Q: The target is ribonuclease D from Haemophilus influenzae, possibly just one domain: MIKECQNPPHFRVIADNAALLEVCNLAQQKSAVALDTEFMRVSTYFPKLGLIQLYDGERVSLIDPLAITDFSPFIALLANPKVLKSLTFL

The starting nanobody, numbered sequentially along its chain, is: QVQLVETGGGLVQAGGSLRLSCAASGSISDIDFLGWFRQAPGKEREFVATIRLGTGSLYYADSVKGRFTISRDNGKNMVYLQMHSLKPEDTAIYYCAAIDLNLRRGGPIKIYWGQGTQVTVSS

Here is the predicted structure of the unmutated complex.
């Protein structure tokens, strides 16, 4: 009846410092996250500017590095040795 | 590859000052952040301060705001951490770090670490 592949993926675009803080704080509670930079194509017009994709096991967050002026929570996540950072290529 | 070399660590009394330097070399044009982390004995490595190279924006951990100043040499790939009002809890190995977000190429985020310099603050 309900098909899993027809549900839209749950993702959130992170485009301000407060949202980045929230996402990074939640991610630091996990044992592992997946991080990479991905290009999101919404049209043929878009340039090759990447978004940081963060998957914390529950949600996909697409971080816009041009919209963020305070990366300190993200840098703290990268430095936290209790959180394994896995490489993901799509 | 990026190589990072820290200097300027040492022993200082509480309330004192030190200036750390980091020389970055290699493939620097792709680096998005350059800055400092630290690791105290028995603790996890923590963020201290960084500069976003494309914008010049500065970021500080709350524990060091108002006491530490990060800066860079515009003519060289040097980053500095000026530390004032040092406390015993600032005792740590201080690491220079360079972060490549891979924004133009895509792919994995990379962090390059220096070997570290010891800062010891005696009470």
């Amino acid at each position: 009846m309900i098909k899993e592949c027809q549900n839209p993926p749950h993702f959130r675009v992170i485009a301000d410092n407060a949202a980045l803080l929230e996402v990074c704080n939640l991610a630091q509670q996990k044992s592992a996250v997946a991080l990479d930079t991905e290009f999101m194509r919404v049209s043929t017009y878009f340039p090759k500017l990447g978004l940081i994709q963060l998957y914390d096991g529950e949600r996909v967050s697409l971080i816009d590095p041009l919209a963020i002026t305070d990366f300190s929570p993200f840098i703290a996540l990268l430095a936290n040795p209790k959180v394994l950072k896995s490489l993901t290529f799509l | 590859q990026v190589q990072l070399v820290e200097t300027g660590g040492g022993l200082v009394q509480a309330g004192g000052s030190l200036r750390l330097s980091c020389a970055a070399s290699g493939s620097i044009s792709d680096i998005d952040f350059l800055g400092w982390f630290r690791q105290a004995p028995g603790k996890e490595r923590e963020f201290v301060a960084t500069i976003r190279l494309g914008t010049g924006s500065l970021y500080y951990a709350d524990s060091v705001k108002g006491r530490f100043t990060i800066s860079r040499d515009n003519g060289k790939n040097m980053v500095y951490l000026q530390m004032h009002s040092l406390k015993p809890e600032d005792t740590a190995i201080y690491y220079c770090a360079a972060i490549d977000l891979n924004l133009r190429r895509g792919g994995p985020i990379k962090i390059y670490w220096g070997q570290g310099t010891q800062v010891t603050v005696s009470s």

A: All structures and binding effects here are predicted; none come from measurements.

Q: Tell me what Thr50Met does to affinity for the target.

A: It raises predicted affinity. In the binder's CDR2, both threonine and methionine rest against the target's Ile75. The longer, less polar methionine may suit that hydrophobic helix surface better. This mutant becomes the incumbent.

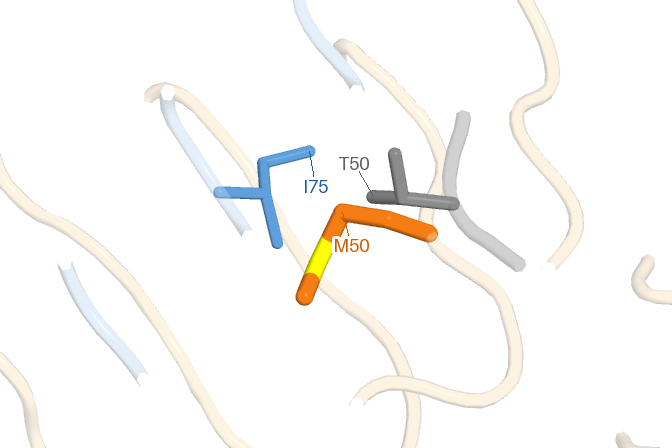
Thr50Met beside target Ile75, with the old side chain gray, the new one orange and target residues blue. These views use one predicted model apiece and draw its polar contacts as dashes; only those that persist from model to model count as bonds in the text.

Q: Do Phe33Met, Asn102Thr and Pro108Arg together leave binding unchanged?

A: No, predicted binding drops sharply. In the incumbent, CDR1's Phe33 lies against target Phe71 and Ile75, while in CDR3, Asn102 grazes target Thr37 and Pro108 meets target Leu87. The mutant cannot be placed reliably, and no single edit can be blamed.

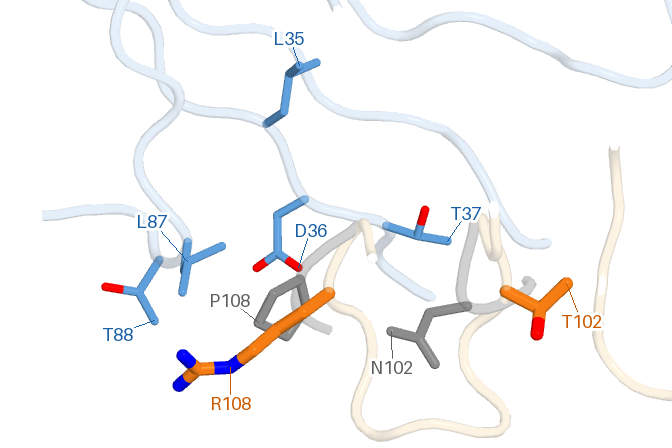
Pro108Arg and Asn102Thr, overlaid on the earlier design's pose, near target Asp36, Thr37 and Leu87.

Q: I'm thinking about Leu103Gln for the binder. Worth it?

A: Probably not; binding is predicted to fall steeply. Leu103 in CDR3 sits against the target's Pro65, and glutamine leaves no dependable binding arrangement. That nonpolar ring may need leucine's shape or hydrophobicity.

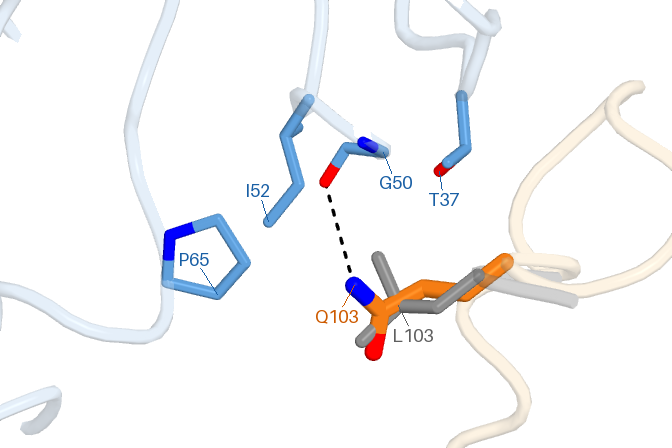
Leu103Gln near target Thr37, Ile52 and Pro65.

Q: What does Leu101Phe do to affinity?

A: It leaves predicted affinity about the same. This CDR3 residue keeps its backbone hydrogen bond to target Thr37 and its contacts with Ile52 and Phe74. The ring also reaches target Phe71, and binder Ile109 picks up target Ile52. There seems to be room for a ring but no reward, so leucine stays.

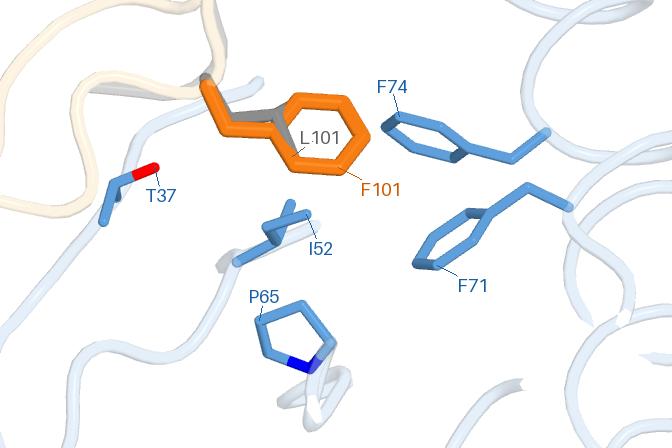
Leu101Phe among target Thr37, Ile52, Phe71 and Phe74.

Q: Does Ser57Arg leave binding unchanged?

A: No, modelled binding goes down. Ser57 in CDR2 only brushes the target's Thr69. With arginine the binder's placement becomes uncertain, so contacts cannot explain the loss. Serine stays.

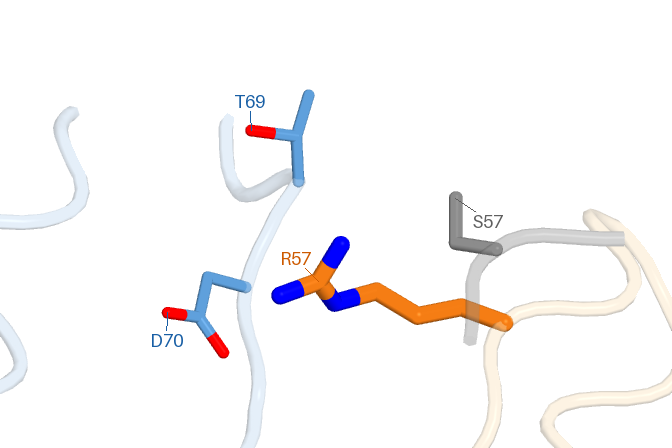
Ser57Arg near target Thr69 and Asp70.

Q: Is Ile111Phe worth making?

A: Probably not; weaker binding is expected. Either side chain at this CDR3 position touches target Leu78. Elsewhere, binder Glu44 loses its packing with target Lys82, and binder Tyr59 its hydrogen bond to the target's Thr69 backbone. The bulkier ring may nudge the binder out of position, and the incumbent stands.

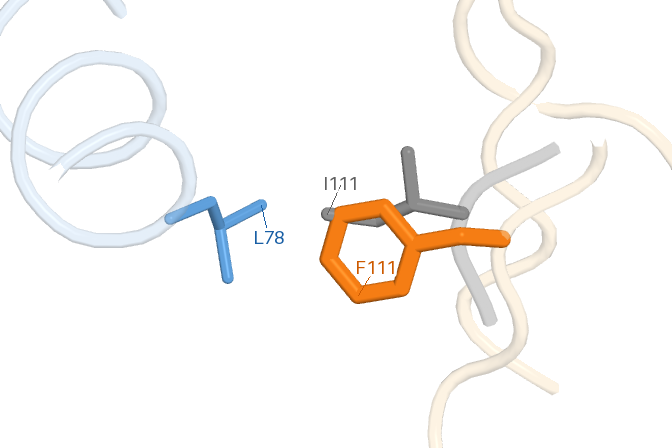
Ile111Phe beside target Leu78.

Q: Tell me what Leu103Met does to affinity.

A: It lowers predicted affinity greatly. Leucine's contact with target Pro65 again gives way to an unreliable model of the complex. Since both glutamine and nonpolar methionine fare badly, leucine's branched shape probably matters beyond hydrophobicity alone.

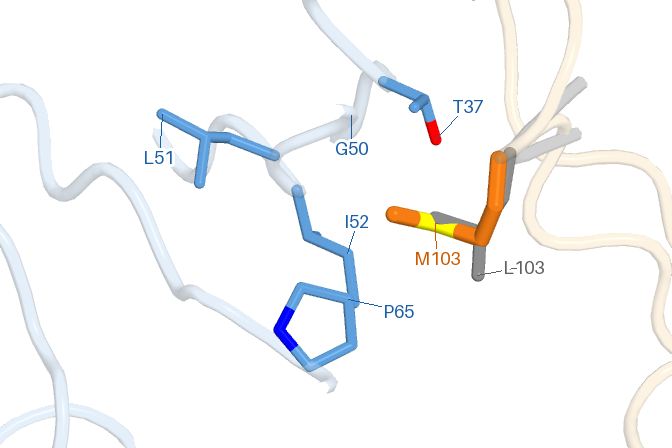
Leu103Met near target Thr37, Ile52 and Pro65.

Q: Is binding unchanged by Tyr59Asn?

A: No, computed binding goes up. In CDR2, tyrosine hydrogen-bonds to the target's Thr69 backbone and leans on Asp70, Phe71 and Ile75. Asparagine keeps only Asp70, now with a hydrogen bond. Binder Ile109 gains target Asp36 and Ile52, while binder Leu101 loses target Phe74. A small polar group may suit this polar loop better. This is the new incumbent.

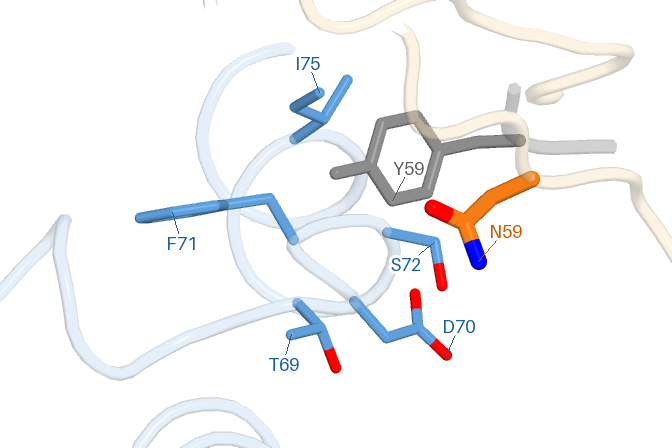
Tyr59Asn near target Thr69, Asp70, Phe71 and Ile75.

Q: I'm thinking about Ser57Arg on this incumbent. Worth it?

A: Not for binding; little change is expected. Arginine settles against target Thr69, which serine only skims, but CDR3's Ile99 loses target Leu78. The earlier penalty seems to depend on the surrounding residues. Serine is kept.

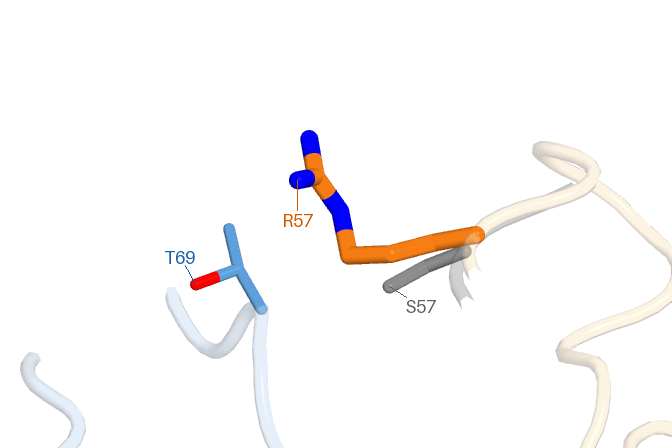
Ser57Arg beside target Thr69.

Q: And what does Ser57Asp do to affinity?

A: It raises it in the prediction. Aspartate also makes fuller contact with target Thr69, while binder Ile99 loses target Leu78 and binder Ile109 loses target Asp36. Arginine reaches Thr69 without a gain, so shorter length or negative charge may matter, though the contacts don't show how. Asp57 joins the incumbent.

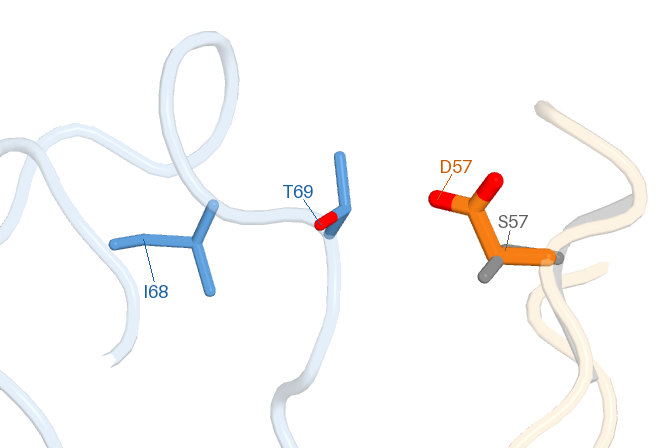
Ser57Asp near target Ile68 and Thr69.

Q: Does Arg52Tyr leave binding unchanged?

A: No, predicted binding falls heavily. Arg52 in CDR2 hydrogen-bonds to the backbone of target Pro65 and Ile68 and lies against Phe71. Tyrosine keeps only Phe71. Binder Glu44 also loses its salt bridge to target Lys82, and Met50 loses target Phe71. New contacts from binder Phe47 to target Ile75 and binder Asn59 to target Phe71 don't compensate. Arginine's several hydrogen-bond donors probably anchor this target loop, and it stays.

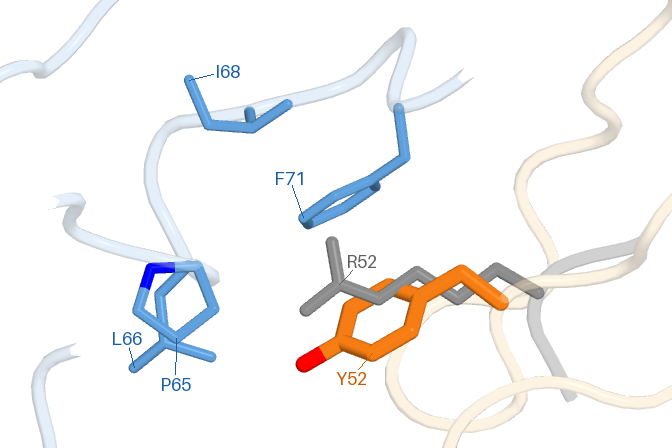
Arg52Tyr near target Pro65, Ile68 and Phe71.

Q: Would Phe33Met alone be worth it?

A: Not for binding; the prediction hardly moves. Methionine covers target Phe71 and Ile75 as phenylalanine does, though binder Met50 loses target Ser72. Hydrophobic bulk appears sufficient here, hinting that the earlier triple mutant suffered from its CDR3 edits, albeit in a different background. Phe33 remains.

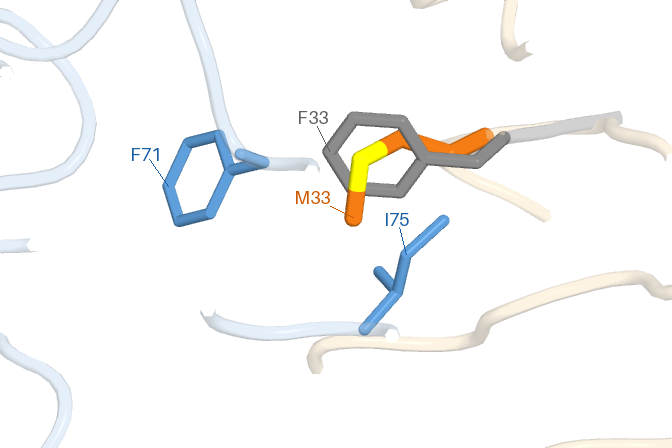
Phe33Met beside target Phe71 and Ile75.

Q: Tell me what Ile31Val, Met50Thr and Asn102Gly together do to affinity.

A: They raise modelled affinity. Position 31 in CDR1 has no lasting target contact either way. Restoring Thr50 trades methionine's packing on target Phe71, Ser72 and Ile75 for a light touch on Ile75. Gly102 grazes target Phe39 as well as Thr37.

Binder Asn59 switches its hydrogen bond from target Asp70 to the Thr69 backbone, and binder Leu101 gains target Phe71 and Phe74. Binder Gly107 loses its backbone bond to target Thr37, and Pro108 loosens from target Leu87. The interface may be reseating, but no edit can be credited individually. All three enter the incumbent.

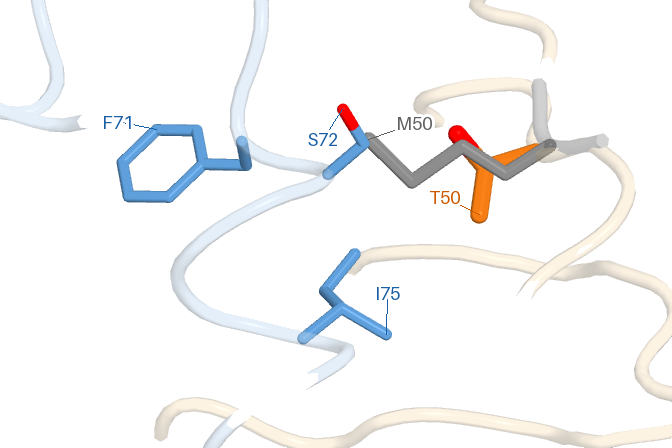
Met50Thr near target Phe71, Ser72 and Ile75.

Q: Do Arg52Tyr, Leu101Val and Pro108Met leave binding unchanged?

A: No, expected binding plunges, and no trustworthy arrangement emerges. The edits remove Arg52's hydrogen-bonding side chain, shorten the leucine that meets target Ile52, Phe71 and Phe74, and replace a proline just touching target Leu87. Arg52Tyr is damaging alone and could account for this; the other two cannot be judged separately. None is kept.

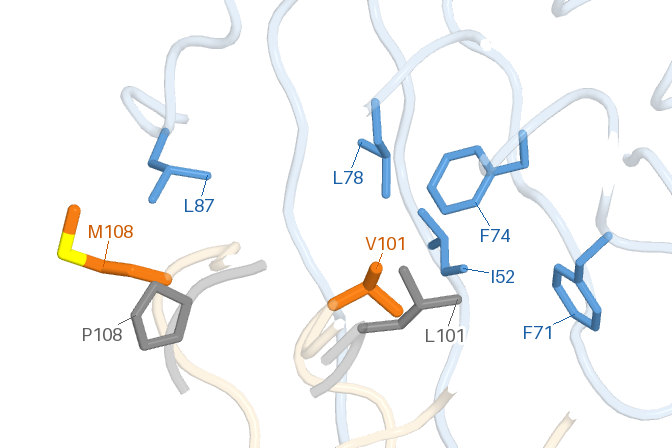
Leu101Val and Pro108Met near target Ile52, Phe71, Phe74 and Leu87.

Q: I'm thinking about Leu58Ile. Worth it?

A: Not for binding; no real change is expected. Neither side chain at this CDR2 position consistently touches the target, so leucine stays.

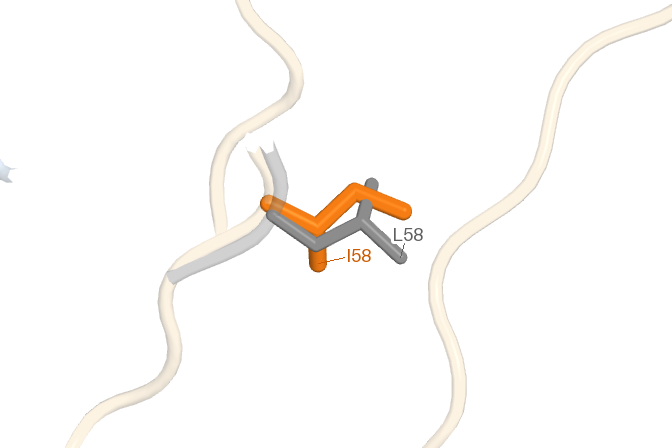
Leu58Ile, with no target residue close enough to draw.

Q: What does Asp30Ser do to affinity?

A: It leaves predicted affinity much as it is. This CDR1 position makes no stable target contact with or without its charge. The incumbent holds.

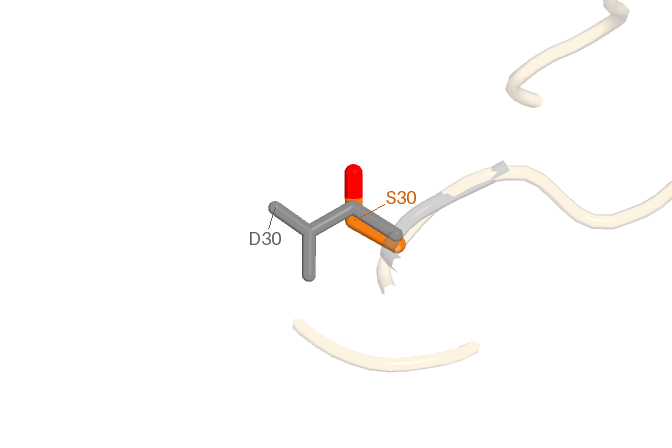
Asp30Ser, with no target residue near enough to show.

Q: Which design comes out best?

A: The one carrying Ile31Val, Ser57Asp, Tyr59Asn and Asn102Gly, with position 50 back to threonine. It is predicted to bind far better than the start, with moderate confidence in the interface. Its sequence is: QVQLVETGGGLVQAGGSLRLSCAASGSISDVDFLGWFRQAPGKEREFVATIRLGTGDLNYADSVKGRFTISRDNGKNMVYLQMHSLKPEDTAIYYCAAIDLGLRRGGPIKIYWGQGTQVTVSS

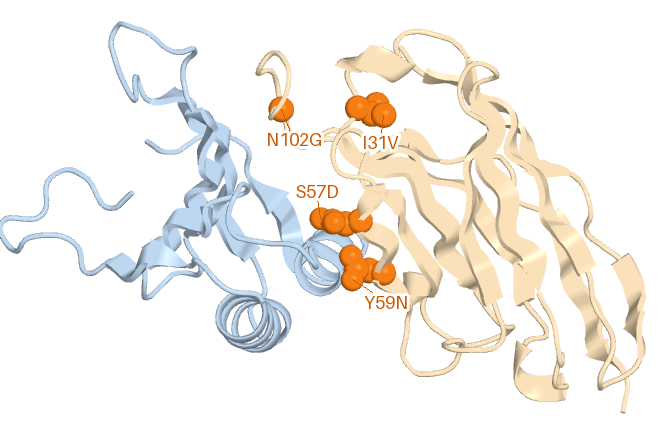
The final complex, with the target pale blue, the binder pale orange and side chains differing from the start as orange spheres.

Q: What does this target want from a binder?

A: The predictions favor hydrophobic cover for the target's helix from Phe71 to Ala79, supplied by binder Phe33, Phe37, Ile99, Leu101, Ile109, Ile111 and Trp113. Methionine is tolerated at 33 and phenylalanine at 101. Binder Leu103 is favored specifically, against target Ile52 and Pro65.

Along the target's neighboring loop, they favor Arg52 bonding to the backbone, with short polar Asp57 and Asn59 by target Thr69 and Asp70. Binder Leu101's backbone bond to target Thr37 and Glu44's salt bridge to target Lys82 add further polar links.

They argue against tyrosine at 52, glutamine or methionine at 103 and phenylalanine at 111, and show no benefit from arginine at 57 or the edits at 30 and 58.